Designing a minibinder against a Rhodobacterales HPt domain-containing protein

The target is an HPt domain-containing protein from Rhodobacterales, possibly a single domain of it: MINWDRVAELREEVGVDDFAEIIELFLEEVDAIIELLRDGQGLSDLEAHLHFLKGSALNLGFAQFADLCQAGETAAAQGRSDSVDLGAIITVYDSARAVFLEQSPKRFAA

The starting binder has 70 residues: SEGLRAFRRAFEERRRRLGPEDARRFERFVEIMFPGALPDEPEIDSEAAREAYFAHVEEVLERIYRRFAQ

Predicted starting complex, target first:
Amino acid sequence: MINWDRVAELREEVGVDDFAEIIELFLEEVDAIIELLRDGQGLSDLEAHLHFLKGSALNLGFAQFADLCQAGETAAAQGRSDSVDLGAIITVYDSARAVFLEQSPKRFAA
Amino acid sequence: SEGLRAFRRAFEERRRRLGPEDARRFERFVEIMFPGALPDEPEIDSEAAREAYFAHVEEVLERIYRRFAQ
């Protein structure tokens, strides 16, 4: 589920004219990291990656994705990077991304 | 920290190259995308992880800048 109240706050913070651009930027940056993880890469910097993903997730209202990123960041910080459920992180992101792109135009048609 | 100070320098150098409206938009994007980097230190305890984080966000900063520096 997407926290659409957070997304509306983002839209007001960045301005309606820049909303589409900052969404595109967030998705481009998150996509790049998700593709590294999907390819089994980026694991040596996993804590840093998950920290960035958590921040982006909160801005996009991807609440479940943010929770998974936080849990993974905590585990990585404790030296337990190999216990991080990357499959769940990737799956939940892909789902949230698809829902966001489908519903955002309906909610924020300018 | 040294990472945060370096990031802030990189931000200011780029902001100064932009016209007034683009500088305001650039600053807004950066503040929204990196709240832990601009107002406060990120909550990352490991020095190695902090270094990796700042290296990455500096790359993102450059990509944001390029969107405005046309």
């Amino acid at each position: 589920m997407i926290n659409w109240d957070r997304v509306a706050e983002l839209r007001e913070e960045v301005g309606v004219d820049d909303f589409a651009e900052i969404i595109e930027l967030f998705l481009e940056e998150v996509d790049a990291i998700i593709e590294l993880l999907r390819d089994g890469q980026g694991l040596s910097d996993l804590e840093a990656h998950l920290h960035f993903l958590k921040g982006s997730a909160l801005n996009l209202g991807f609440a479940q994705f943010a929770d998974l990123c936080q849990a993974g960041e905590t585990a990585a910080a404790q030296g337990r990077s190999d216990s991080v459920d990357l499959g769940a992180i990737i799956t939940v992101y892909d789902s949230a991304r698809a829902v966001f792109l489908e519903q955002s135009p309906k909610r924020f048609a300018a | 920290s040294e990472g945060l100070r370096a990031f802030r320098r990189a931000f200011e150098e780029r902001r100064r190259r932009l016209g007034p409206e683009d500088a305001r938009r650039f600053e807004r994007f950066v503040e929204i995308m990196f709240p832990g980097a601009l107002p406060d230190e990120p909550e990352i305890d490991s020095e190695a992880a902090r270094e990796a984080y700042f290296a990455h966000v500096e790359e993102v900063l450059e990509r944001i800048y390029r969107r405005f520096a046309q």

The site is mostly helical. The target's Leu10, Val14, Ile22, Leu25 and Phe26 form a hydrophobic patch bordered by the acidic Asp18, Glu21, Glu24, Glu28 and Glu29, while a neighbouring helix presents Glu47, His51 and Phe52. The binder meets this surface with its second and third helices and the loop between them. All structures and effects on binding described here are computed, and none is measured. Each variant is built on, and compared with, the best design so far, called the incumbent. Mutations always refer to the binder.

Ile64Phe, in the third helix, is predicted to impair binding. Both side chains lie against the target's Leu25, so the larger ring finds no new partner. Meanwhile the binder's Met33 moves off Leu25 toward the target's Glu29 and Phe52. The ring may crowd a space that isoleucine already fills.

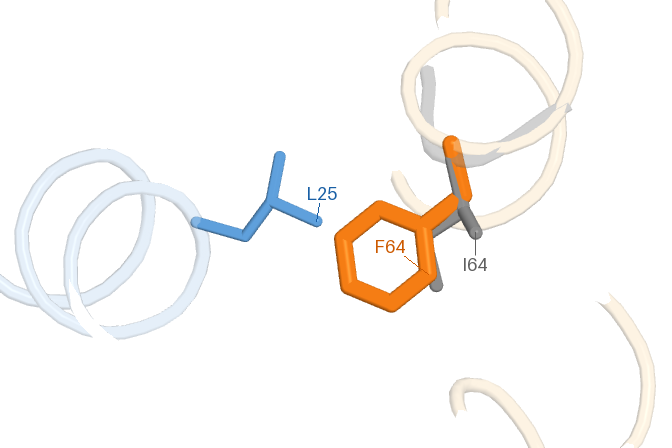
Ile64Phe beside target Leu25, with the old side chain gray, the new one orange and the target's residues blue. Here and below, any dashes link polar atoms that lie close in one sampled model; the discussion ignores those that don't recur across predictions.

Arg63Tyr, on the same helix, also impairs predicted binding. Arginine forms a salt bridge with the target's Glu29, whereas tyrosine rests on the target's Leu25 and hydrogen-bonds to its Glu28. The binder's Ile32 also loses touch with target Leu10. A neutral hydrogen bond seems a poor substitute for a charge pair on this acidic surface.

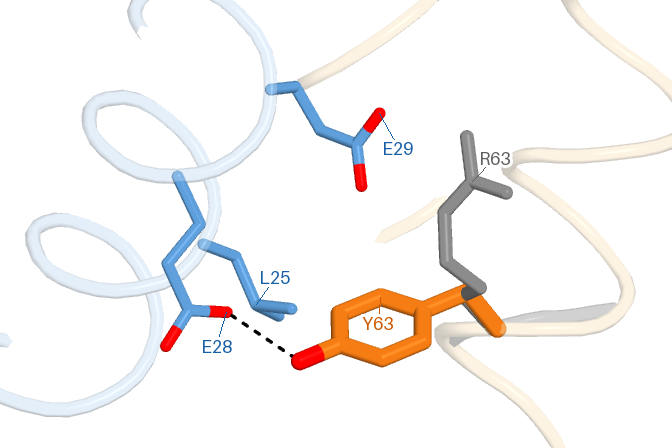
Arg63Tyr with target Leu25, Glu28 and Glu29.

Met33Tyr/Ile64Tyr is predicted to impair binding severely. In the second helix, Met33 covers the target's Leu25 and Phe26. Tyrosine keeps Phe26 but trades Leu25 for Glu29 and Phe52. Tyr64 stays against Leu25, and the binder's Phe34 comes away from target Phe52. These rigid, polar-tipped rings may fit less well than aliphatic side chains, though the cost cannot be divided between them.

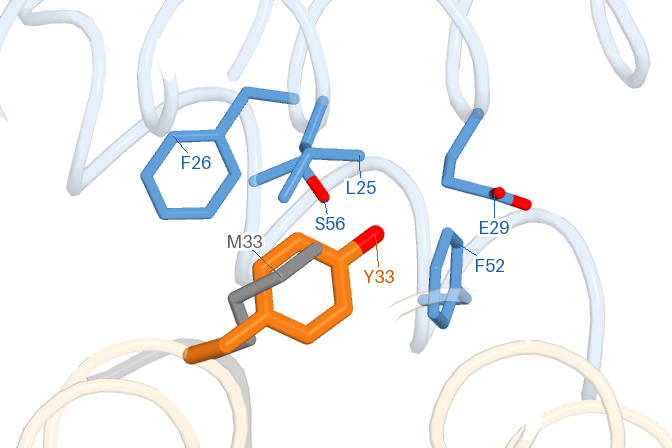
Met33Tyr with target Leu25, Phe26, Glu29, Phe52 and Ser56.

With Val60Ile/Arg63Thr, predicted binding is impaired. Ile60 meets the same target residues as valine, Glu29 and Phe52, but the short Thr63 only grazes the target's Leu25 and Glu29, and the salt bridge is gone. The binder's Val57 also leaves Phe52. Losing the charge is a plausible cause, although the isoleucine may contribute.

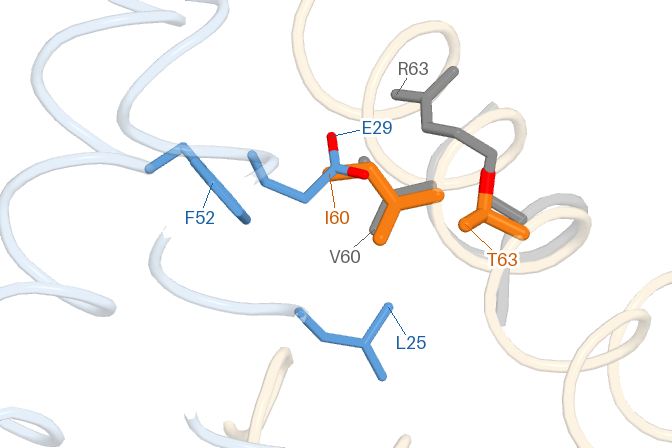
Val60Ile/Arg63Thr with target Leu25, Glu29 and Phe52.

Gly3Ala/Pro42Val is predicted to improve binding. Position 3, in the first helix, has no lasting contact with the target before or after. In the loop, Pro42 brushes the target's His51, and valine gives up even that. The contacts therefore do not explain the gain. Alanine generally stabilizes a helix better than glycine, and replacing proline frees the loop's backbone, so either might help indirectly. This variant becomes the incumbent, and both mutations are carried forward.

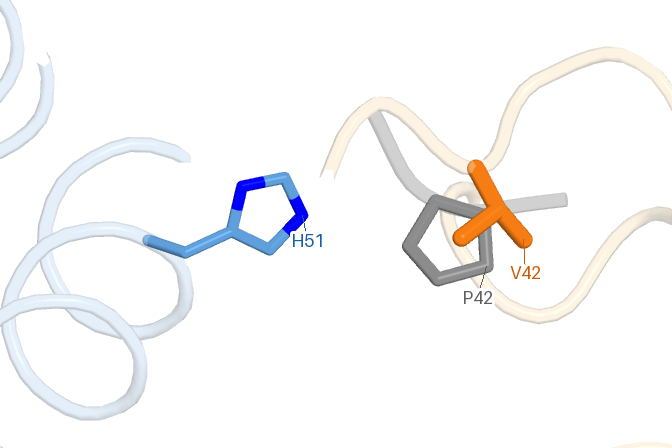
Pro42Val near target His51.

Phe29Tyr/Phe34His greatly impairs predicted binding. From the second helix, Phe29 spreads across the target's Val14, Asp18, Glu21, Ile22 and Leu25. Tyrosine adds a hydrogen bond to Asp18 but loses Val14 and Glu21, and the binder's Arg28 lets go of both the side chain and backbone of Val14. In the loop, His34 still meets target Phe52. Both mutations add polarity to hydrophobic contacts, and either could be responsible.

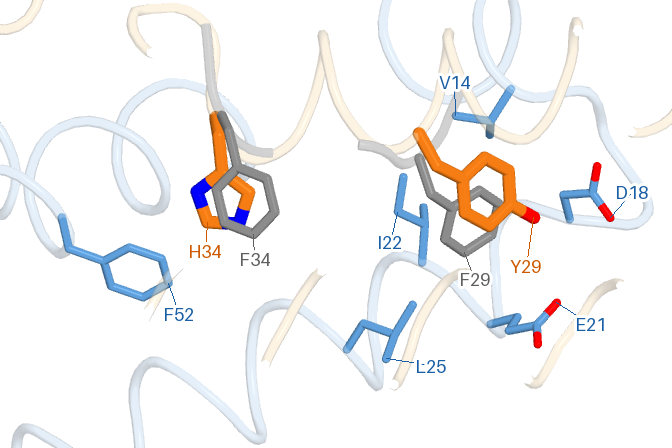
Phe29Tyr/Phe34His with target Val14, Asp18, Glu21, Ile22, Leu25 and Phe52.

For Val57Pro, the prediction is that binding is sharply impaired. Valine touches the target's Phe52, while proline makes no steady contact. The losses spread along the binder: Arg25 parts from target Glu21, His56 from target Ile33, and Ile32 loses its backbone hydrogen bond to target Asn59. Proline cannot donate a helical hydrogen bond, so it probably distorts the third helix and disturbs the whole fit.

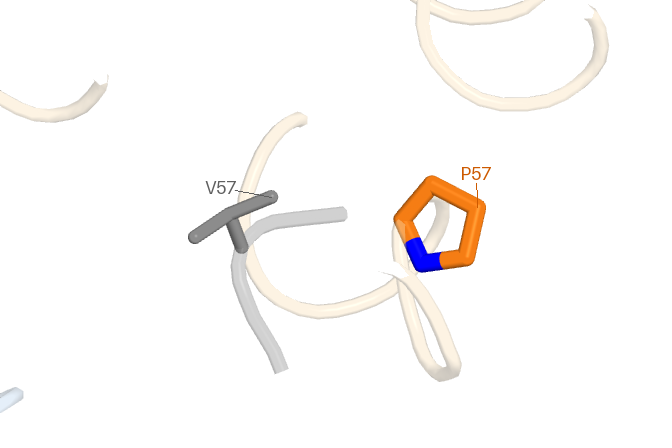
Val57Pro, with the old binder laid onto the new pose and no target residue close enough to draw.

Arg25Phe, in the second helix, is predicted to impair binding heavily. Arginine forms salt bridges with the target's Asp18 and Glu21. Phenylalanine lies against those acids without balancing their charge, and also reaches the target's Ile22 and Leu25. The binder's Phe29 shifts toward target Phe26, abandoning Val14, Asp18 and Glu21. The new ring apparently both removes useful charge pairing and displaces a well-seated neighbour.

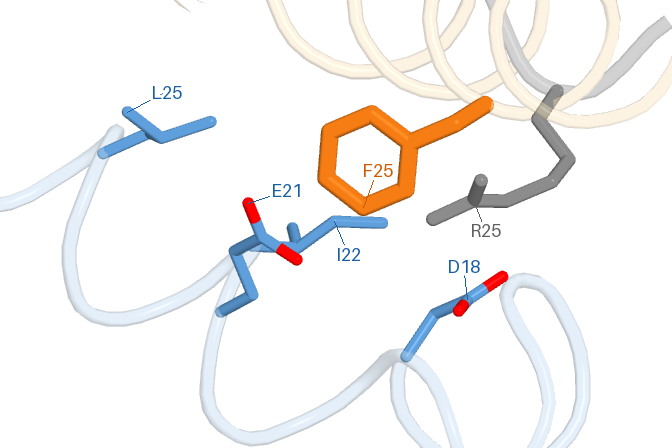
Arg25Phe with target Asp18, Glu21, Ile22 and Leu25.

Phe34Trp leaves predicted binding about the same. Phenylalanine sits against the target's Phe52, which tryptophan only skims. The binder's Met33 picks up Phe52 as its Val57 releases it, and its Tyr53 reaches target Ala48. These adjustments may offset one another. The incumbent keeps Phe34.

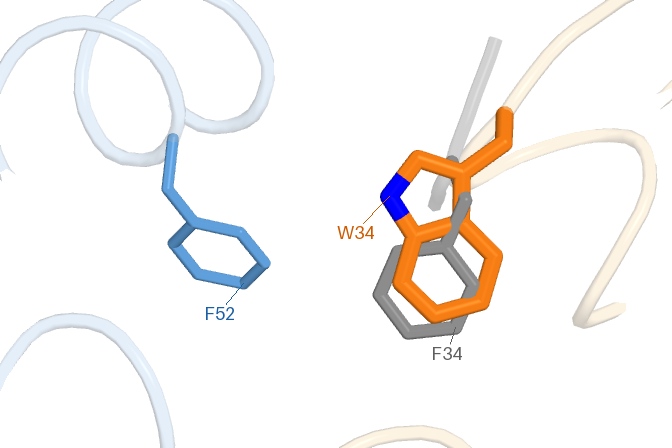
Phe34Trp beside target Phe52.

Ala49Lys, in the third helix, is predicted to impair binding badly. Alanine nestles against the target's Glu47, and lysine forms a salt bridge with it. Elsewhere, however, the binder's Arg25 loses its bridge to target Glu21, and its Val57 loses target Phe52. The contacts do not fully account for so large a drop. Perhaps the long side chain disturbs a close approach that alanine permits.

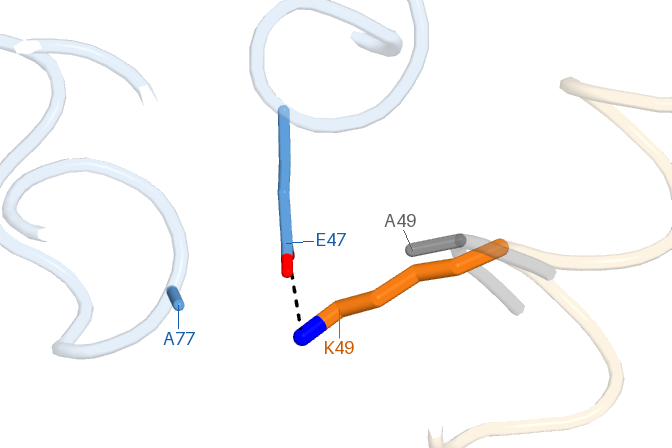
Ala49Lys with target Glu47 and Ala77.

Glu13Arg has no appreciable effect on predicted binding. This position in the binder's first helix makes no sustained contact with either side chain. Positive charge seems to offer little away from the interface, even against an acidic target, and the mutation is not kept.

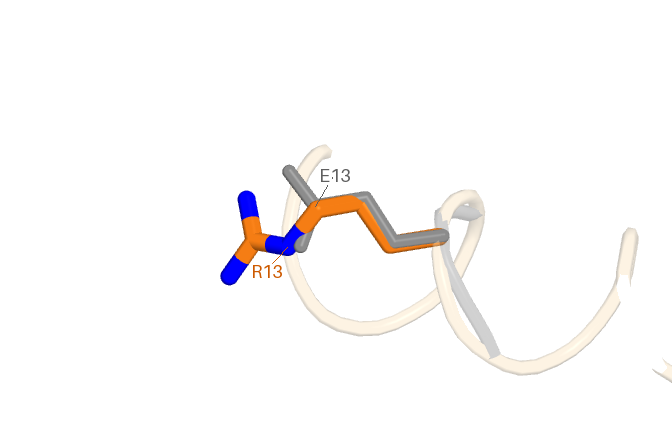
Glu13Arg, with no target residue close enough to draw.

With Glu43Asp/Arg67Met, predicted binding is essentially unchanged. In the loop, Glu43 pairs with the target's Lys54, whereas aspartate only brushes the target's His51 and Glu73. In the third helix, Arg67 bridges to target Glu21, Glu24 and Glu28 and leans on Leu25, while methionine keeps just a contact with Glu21. The binder's Arg25 loses Glu21 too, but its Arg63 gains a bridge to Glu28, which may partly compensate. Exposed salt bridges can contribute less than their appearance suggests. Neither mutation is adopted.

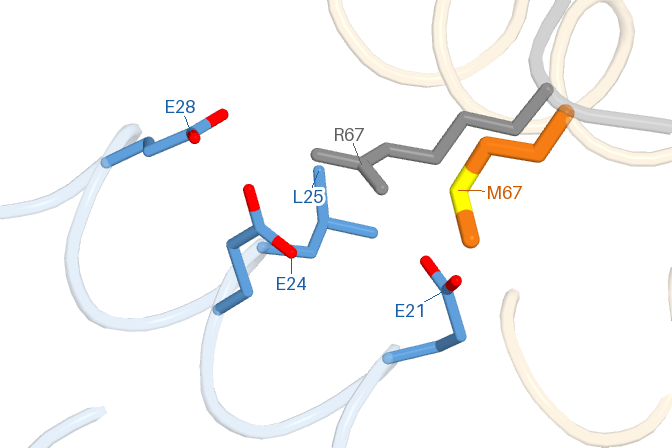
Arg67Met with target Glu21, Glu24, Leu25 and Glu28.

Ile32Ala/Tyr53Phe is predicted to impair binding. From the second helix, Ile32 reaches the target's Leu10, Glu13, Val14, Ile22 and Phe26. Alanine retains only Ile22 and the backbone hydrogen bond to target Asn59, and the binder's Phe29 slips off Val14 and Leu25. In the third helix, Phe53 keeps tyrosine's contacts with target His51 and Phe52 and adds Ala48. An underfilled hydrophobic patch is the likelier explanation, though neither mutation is tested alone.

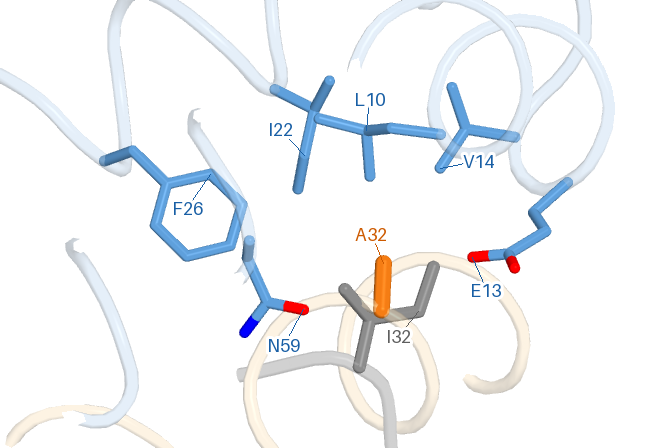
Ile32Ala with target Leu10, Glu13, Val14, Ile22, Phe26 and Asn59.

Arg63Met strongly impairs predicted binding. Methionine settles against the target's Leu25 and Glu28, and the bridge to Glu29 disappears. Farther away, the binder's Arg25, Ile44 and Ala49 lose target Glu21, His51 and Glu47, respectively. Tyrosine, threonine and methionine all lack the charge, and every variant carrying one of them here fares worse, suggesting that a long side chain is not enough without it.

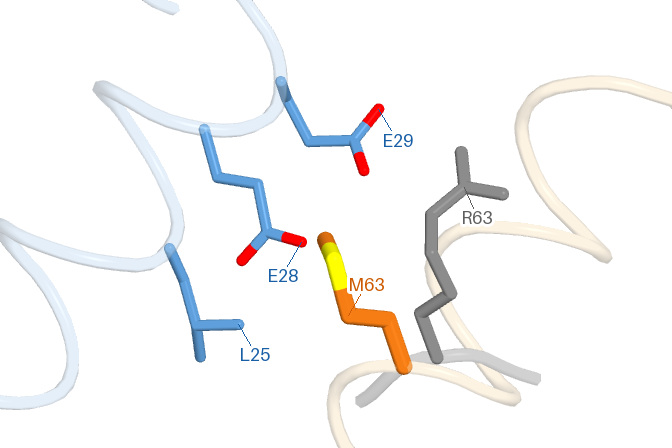
Arg63Met with target Leu25, Glu28 and Glu29.

His56Phe, in the third helix, is predicted to improve binding. Histidine lies against the target's Ile33 and Phe52, and phenylalanine keeps both while reaching the target's His49. The binder's Arg67 also settles against target Glu21, while its Val57 leaves Phe52. A nonpolar side chain probably suits these greasy neighbours better, since it buries no ring nitrogens that need hydrogen-bond partners. This variant becomes the incumbent, adding Phe56 to Ala3 and Val42.

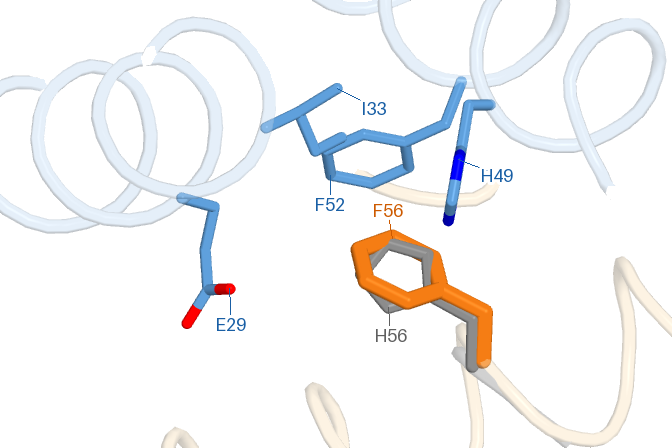
His56Phe with target Glu29, Ile33, His49 and Phe52.

Met33Glu/Ser46Asn is predicted to impair binding substantially. In this incumbent, Met33 covers the target's Ile22, Leu25 and Phe26. Glutamate keeps Phe26 and touches Phe52 but loses the rest. The binder's Phe29 also loses Leu25, and its Phe56 loses target His49. In the loop, Ser46 has no steady partner, and asparagine only grazes target Glu47. A negative charge on a hydrophobic patch ringed by acids is the more probable culprit, though it is not isolated.

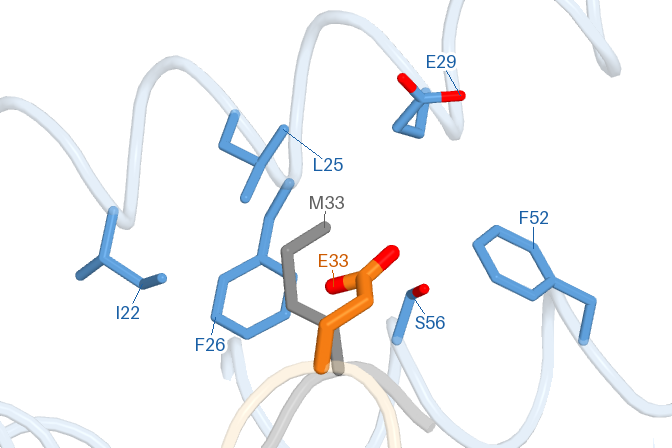
Met33Glu with target Ile22, Leu25, Phe26, Glu29, Phe52 and Ser56.

Glu43Gln/Phe56Leu makes little difference to predicted binding. In this model, Glu43 only skims the target's His51 and Glu73, as does glutamine. Leu56 holds on to target Phe52 but gives up Ile33 and His49, while the binder's Val57 regains Phe52. This suggests that hydrophobicity matters more than aromaticity at position 56, with the caveat that position 43 changes too. The incumbent stands.

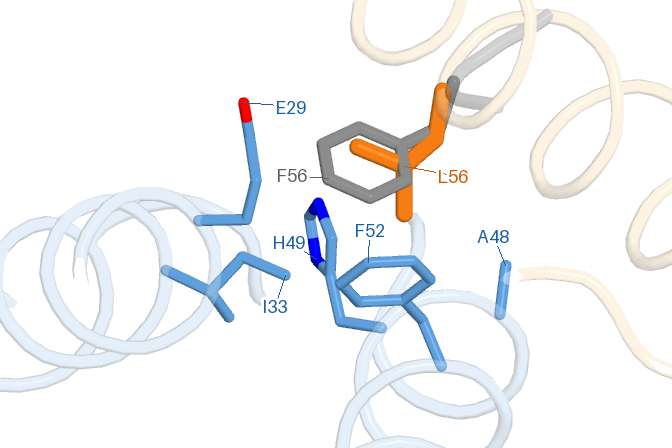
Phe56Leu with target Glu29, Ile33, Ala48, His49 and Phe52.

The best design overall is Gly3Ala/Pro42Val/His56Phe, which is predicted to bind far better than the starting design and has a confidently modelled interface: SEALRAFRRAFEERRRRLGPEDARRFERFVEIMFPGALPDEVEIDSEAAREAYFAFVEEVLERIYRRFAQ

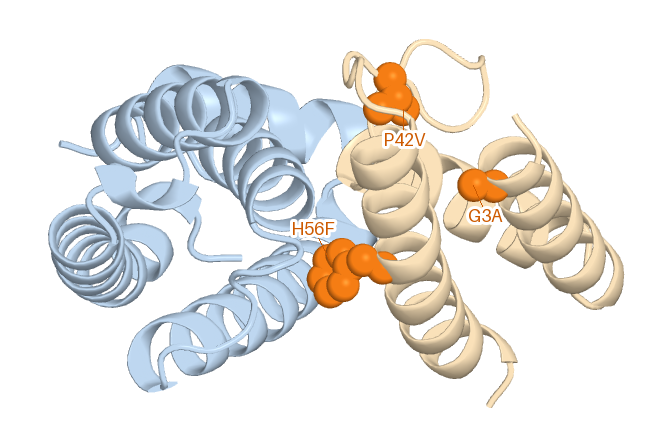
The final complex, with the target pale blue, the binder pale orange and the side chains that differ from the start as orange spheres.

The predictions favor a binder that covers the target's hydrophobic patch, from Leu10 and Val14 to Leu25 and Phe26, with well-fitted nonpolar side chains: Phe29, Ile32, Met33 and Ile64. Around the target's Phe52 they favor the binder's Phe34 and Tyr53 together with a hydrophobic residue at 56, where phenylalanine beats histidine and leucine appears comparable. On the acidic rim, they favor the binder's Arg25 facing target Asp18 and its Arg63 facing target Glu29, while positions 43 and 67 seem more forgiving. Ala3 and Val42 are favored as a pair, for reasons the contacts leave open.

The changes to avoid, by the same predictions, are removing the charge at binder position 25 or 63, putting an aromatic ring at 64, replacing the small Ala49 with lysine, and introducing proline at 57. Paired mutations also argue, less directly, against shrinking Ile32 or adding polarity at 29, 33 or 34. A new hydrogen bond or salt bridge is not enough on its own, because several variants gain one and are still predicted to bind less well.